Designing a minibinder against dephospho-CoA kinase

The surface the binder covers is mostly helical, with several loops, and mixes charged side chains with hydrophobic patches. It belongs to dephospho-CoA kinase from an unclassified Candidatus Omnitrophota bacterium, and the sequence may be one domain of the protein. All structures and binding changes here are computed by a model, not measured.

Target: MVVIGVTGGVGTGKSTVAKMFAQLGAVVLDADALAHEAMEPKRLAWRQIVKLFGLGILNDDQSINRRALAARVFYDEGRRKQLEAILHPQVLRVIKQRVARLRRSRRTQAVVLDVPLLVEVGAHTWVDALVVVTAPPEVQRERLARAYGWTPEEIDARIAAQWDLAAKVALADFVVDNSRRVDATRRQVKDIWNQRVRRHRSKPSSTSRPSKS

Starting binder, 93 residues: MSDDEEYFDKLFKIAYEYAKTGGKDIEKLKEELREVLRESGMSKEEFLLKFVWAAFLASTIYQDMNPDSGDLSPSEDVQLMAAILKKVLKEEE

Each variant is made from the best design so far, the incumbent, and compared with it. Mutations are always in the binder.

What does W53R do in helix 3?

Prediction: The mutation is beneficial, and this variant becomes the incumbent. Trp53 lies against target Glu84, His88 and Val121, hydrogen-bonding to the histidine. Arginine gives up that bond and Val121 but forms a salt bridge with Glu84, suggesting that charge pairing is worth more here than aromatic bulk.

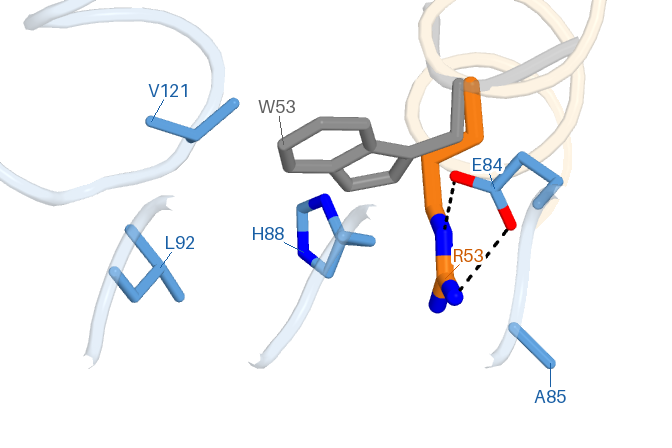
W53R near target Glu84, His88 and Val121, with the old side chain gray, the new one orange and target residues blue. Dashes in these pictures mark polar contacts in a single prediction; the text goes by what most predictions agree on, which may be fewer bonds.

How does K24N+L57M fare, in a loop and helix 3?

Prediction: The pair is deleterious. Asn24 trades lysine's salt bridge with target Glu154 for a hydrogen bond, while Met57 keeps leucine's contacts with target Arg80, Leu83 and Glu84. Binder Asp4 also loses its salt bridge to target Lys81. Weaker charge pairing may be responsible, but neither mutation is isolated.

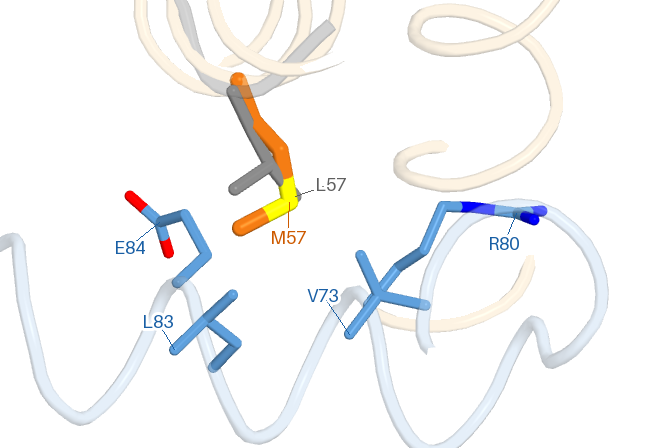
L57M beside target Arg80, Leu83 and Glu84.

What follows from I26V in helix 2?

Prediction: The effect is deleterious. Ile26 rests on target Ala157, which the shorter valine only grazes. Binder hydrogen bonds to target Tyr148, Trp150 and Trp163 also disappear, so the cost may lie partly beyond the mutated site.

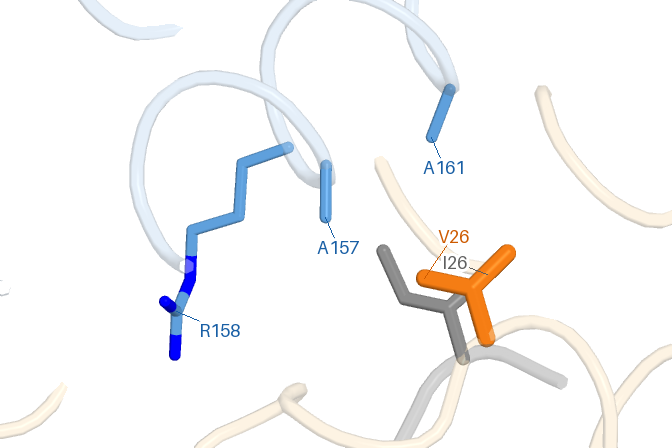
I26V near target Ala157, Arg158 and Ala161.

How does D4N affect helix 1?

Prediction: This mutation is deleterious. Asp4 forms a salt bridge with target Lys81, whereas asparagine, similar in size but uncharged, finds no lasting partner. The negative charge appears to be what holds this contact.

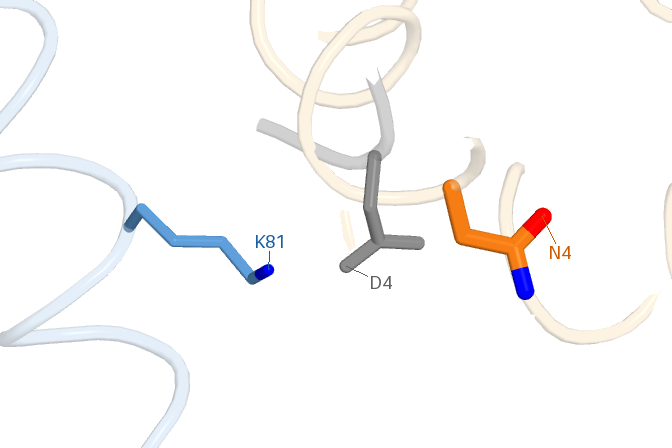
D4N beside target Lys81.

What happens with L57I in helix 3?

Prediction: The swap is deleterious. Leucine reaches target Arg80, Leu83 and Glu84, but isoleucine keeps only Glu84, and binder Asp71 lets go of target Tyr148 and Trp150. Branching nearer the backbone probably fits this patch less well.

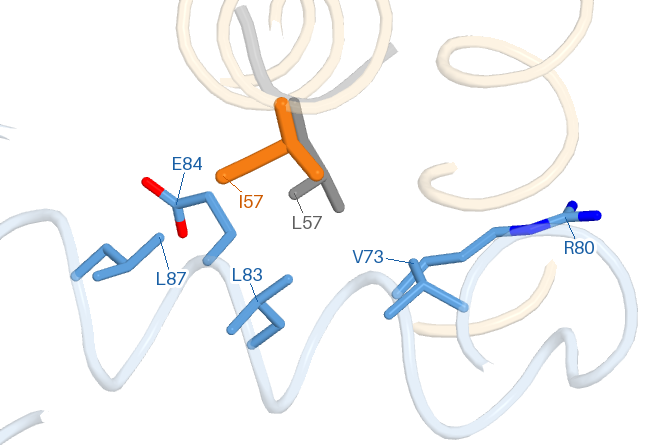
L57I among target Arg80, Leu83 and Glu84.

What is the effect of D9N in helix 1?

Prediction: It is beneficial, giving a new incumbent. Asp9 forms a salt bridge with target Arg80 but sits close to the like-charged target Glu77. Asparagine hydrogen-bonds to both Arg80 and the Glu77 backbone, plausibly keeping the polar attachment while removing the repulsion.

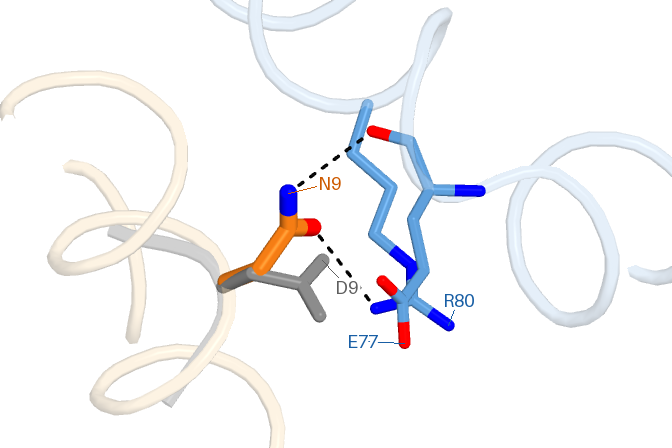
D9N beside target Glu77 and Arg80.

How does D4Q+G23A+I61G+L72Y fare, across helices 1 and 3 and the loops?

Prediction: The combination is strongly deleterious, and the model cannot place the binder reliably. In the incumbent, Asp4 pairs with target Lys81, Gly23 skims target Arg158, Ile61 covers target Ala70 and Val73, and Leu72 meets target Tyr148 and Trp150. Glycine removes a hydrophobic side chain and tends to loosen helices, but any of these mutations could contribute.

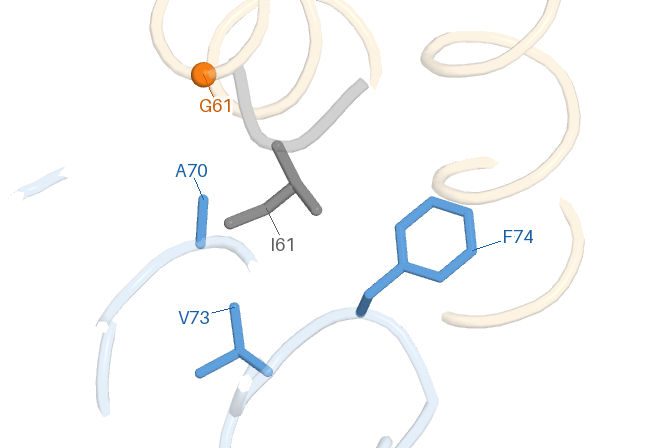
I61G near target Ala70, Val73 and Phe74.

What comes of I26V+F56R+I61V+K90E, in helices 2, 3 and 4?

Prediction: Together they are beneficial, and all four enter the incumbent. Val61 retains isoleucine's contacts with target Ala70 and Val73. Val26 loosens its touch on target Ala157, while positions 56 and 90 remain marginal, near target Asp32 and Trp163 respectively. Elsewhere, binder Leu49 gains target Val121 and binder Leu57 gains target Val73. These contacts do not clearly explain the gain, and I26V is carried along despite being unfavorable alone.

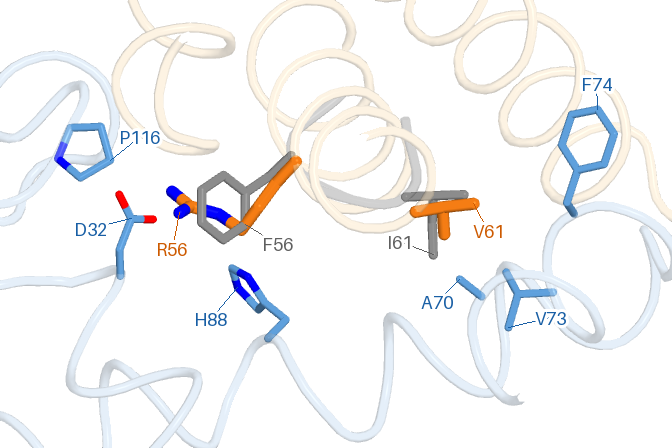
I61V and F56R with target Asp32, Ala70, Val73 and Pro116.

What does E76Y do in helix 4?

Prediction: This single mutation is strongly deleterious, leaving no dependable model of the complex. Glu76 hydrogen-bonds to target Tyr148. Tyrosine may disrupt that bond or be too bulky for the site, though no new contacts are available to settle it.

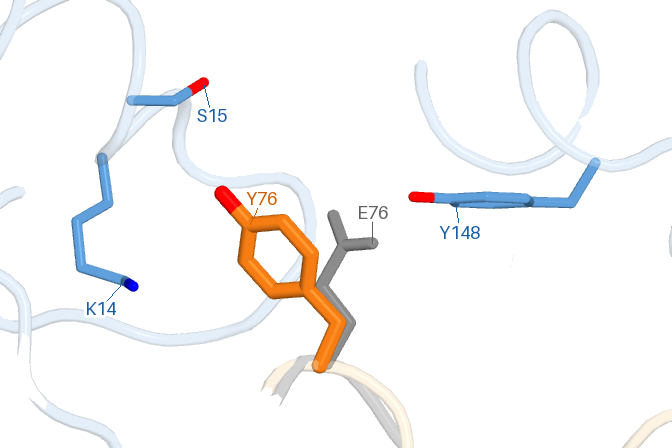
E76Y, overlaid on the incumbent's pose, near target Lys14, Ser15 and Tyr148.

How does D4E play out in helix 1?

Prediction: The change is neutral, and Asp4 stays. Glutamate preserves the salt bridge with target Lys81. Read alongside D4N, this suggests that charge matters more here than length.

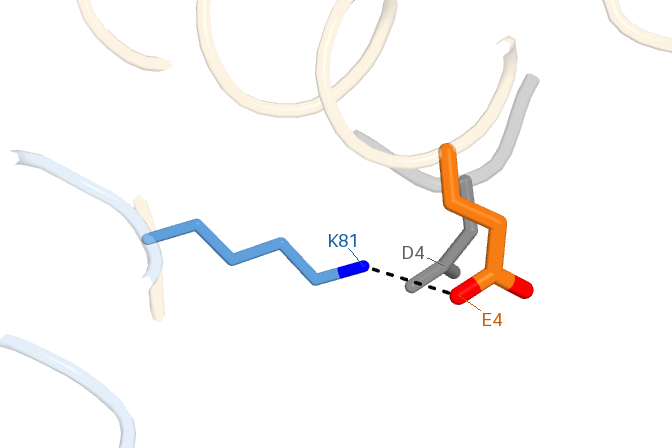
D4E beside target Lys81.

What happens with S73T+Q79E, in a loop and helix 4?

Prediction: The pair is beneficial and is carried forward. Thr73 keeps serine's hydrogen bond to target Asp32 and adds close contact with it. Gln79 touches target Val10 and hydrogen-bonds to the target Gly8 backbone. Glu79 instead forms a salt bridge with target Lys14, rests on target Pro116 and hydrogen-bonds to the target Leu117 backbone. The new charge pair is a plausible contributor, but the credit cannot be divided.

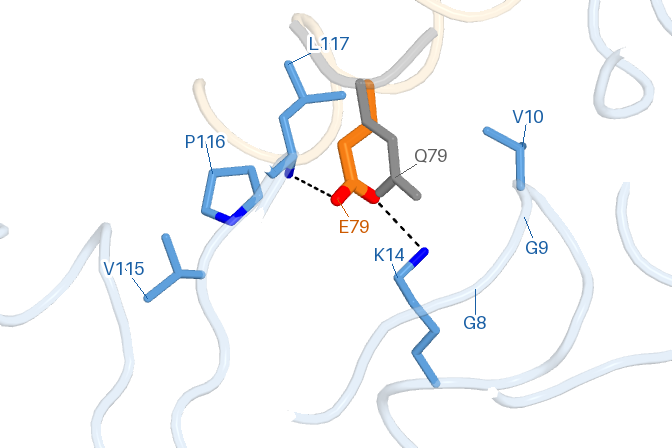
Q79E among target Gly8, Val10, Lys14, Pro116 and Leu117.

What does A83F bring to helix 4?

Prediction: The result is deleterious. Ala83 sits against target Arg158, while phenylalanine reaches target Val10 and Gln162 instead. Binder Val26 loses target Glu154 and binder Glu90 loses target Trp163, suggesting that the ring shifts the surrounding fit.

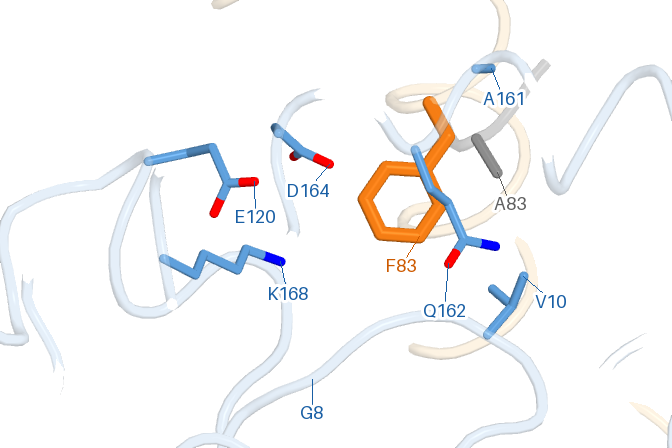
A83F near target Val10, Ala161 and Gln162.

How does F12K+Y18R+A83N+E90S fare in helices 1 and 4?

Prediction: This set is strongly deleterious, and the binder's placement becomes uncertain. Beforehand, Phe12 leans on target Arg80, Tyr18 and Ala83 meet target Arg158, and Glu90 touches target Trp163. Lys12 and Arg18 would bring positive charges toward those arginines, a possible cause that is not tested separately.

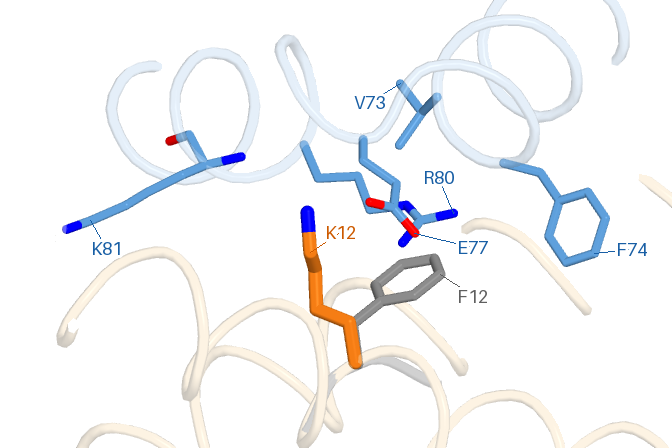
F12K, overlaid on the incumbent's pose, near target Phe74, Glu77 and Arg80.

What is the effect of T60F in helix 3?

Prediction: It is deleterious. Thr60 has no consistent target partner, and phenylalanine reaches target Met39. Meanwhile the binder loses Tyr18's hydrogen bond to target Arg158 and contacts with target Glu154 and Trp150. The local gain seems to be outweighed elsewhere.

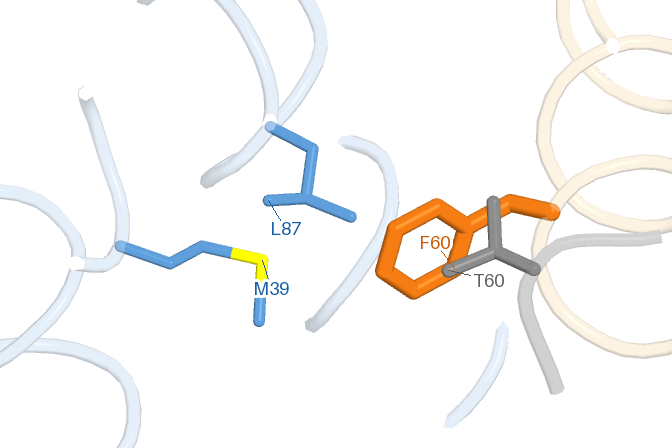
T60F near target Met39 and Leu87.

What follows from F12W+L49V+V52I+E79F, in helices 1, 3 and 4?

Prediction: The outcome is strongly deleterious, with no trustworthy bound arrangement. In the incumbent, Phe12, Leu49 and Val52 touch target Arg80, Glu120 and Leu117 respectively. Phenylalanine cannot reproduce Glu79's salt bridge with target Lys14 or its hydrogen bond, making it a suspect, although the other mutations may share the blame.

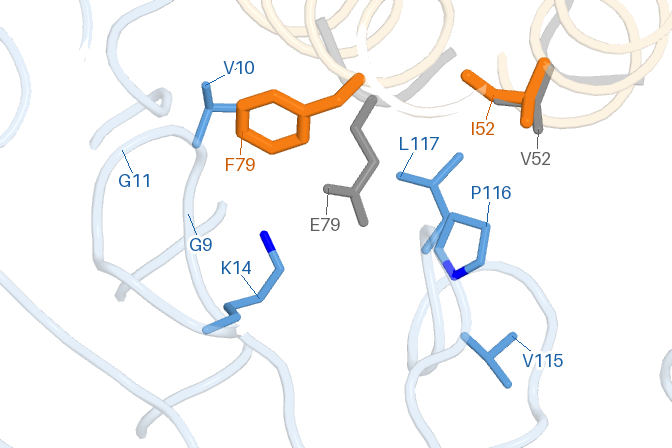
E79F and V52I, overlaid on the incumbent's pose, near target Lys14, Pro116 and Leu117.

How does D64M affect helix 3?

Prediction: The mutation is deleterious. Asp64 forms a salt bridge with target Arg66. Methionine still touches Arg66 and adds target Met39, Leu69 and Ala70, but binder Met65 loses target Phe74. Broader hydrophobic contact apparently does not repay the lost charge pair.

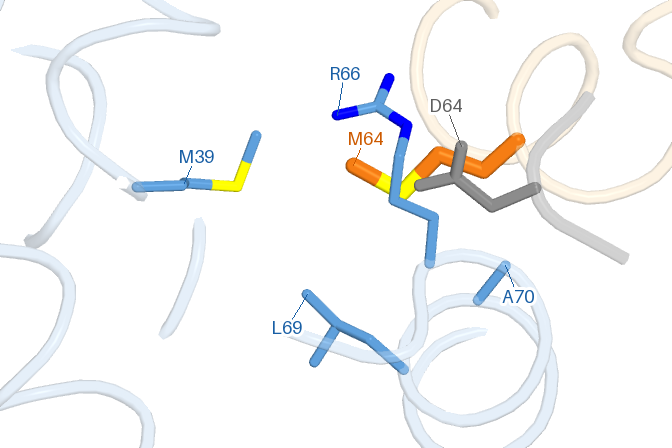
D64M among target Met39, Arg66, Leu69 and Ala70.

What does Y16F do in helix 1?

Prediction: The effect is neutral, so Tyr16 remains. Either ring lies against target Phe74, which suggests that the hydroxyl adds little.

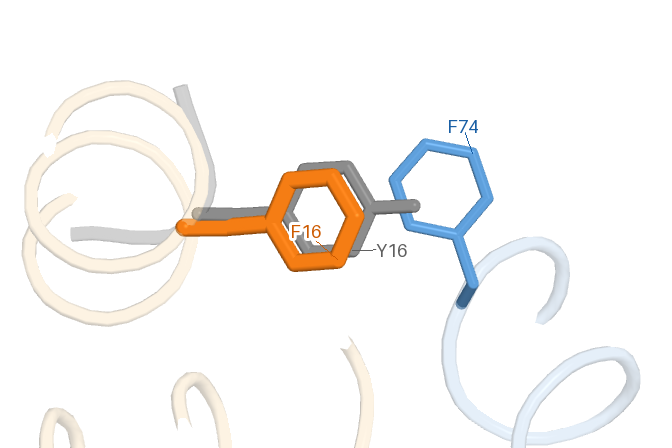
Y16F beside target Phe74.

What happens with R53M in helix 3?

Prediction: This change is deleterious. Methionine still touches target Glu84 but loses arginine's salt bridge to it and the contact with target His88. Binder Arg56 also loses its salt bridge to target Asp32. Arginine outperforms both tryptophan and methionine here, probably through its charge.

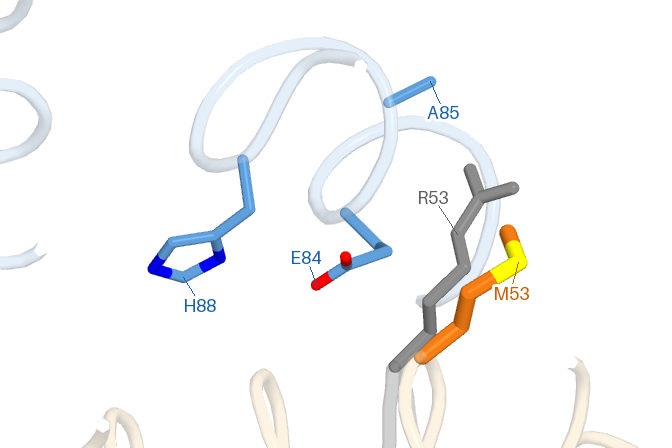
R53M near target Glu84, Ala85 and His88.

The best design overall is the incumbent that S73T+Q79E produces, carrying D9N+I26V+W53R+F56R+I61V+S73T+Q79E+K90E. It is predicted to bind far better than the start, and its interface is modelled with confidence.

Final binder: MSDDEEYFNKLFKIAYEYAKTGGKDVEKLKEELREVLRESGMSKEEFLLKFVRAARLASTVYQDMNPDSGDLTPSEDVELMAAILKKVLEEEE

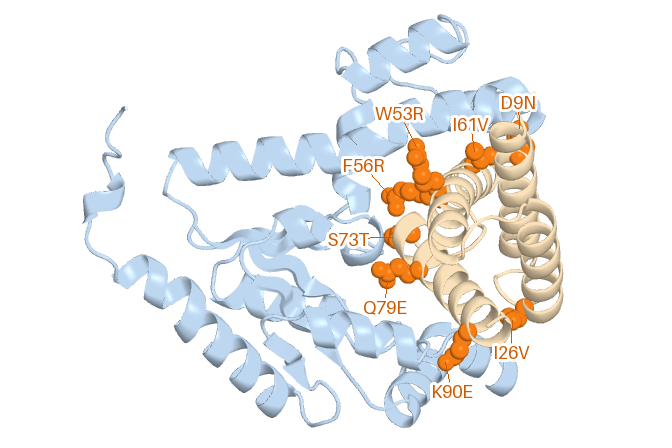
The whole final complex, with the target pale blue, the binder pale orange and side chains that differ from the start as orange spheres.

For this target, the predictions favor matched charges: an acid at binder position 4 for target Lys81, arginine at 53 for target Glu84, and aspartate at 64 for target Arg66. At position 9, beside both target Glu77 and Arg80, they prefer neutral asparagine. Glu76 is worth keeping near target Tyr148. Binder Glu79 at target Lys14, and binder Thr73 and Arg56 at target Asp32, also belong to the favored design, though each is supported only in combination.

The hydrophobic contacts appear to need the right shape: leucine at binder position 57 against target Arg80 and Leu83, valine or isoleucine at 61 over target Ala70 and Val73, and an aromatic ring at 16 against target Phe74. The predictions discourage large rings at binder positions 60, 76 and 83, and giving up a well-placed salt bridge for extra hydrophobic contact.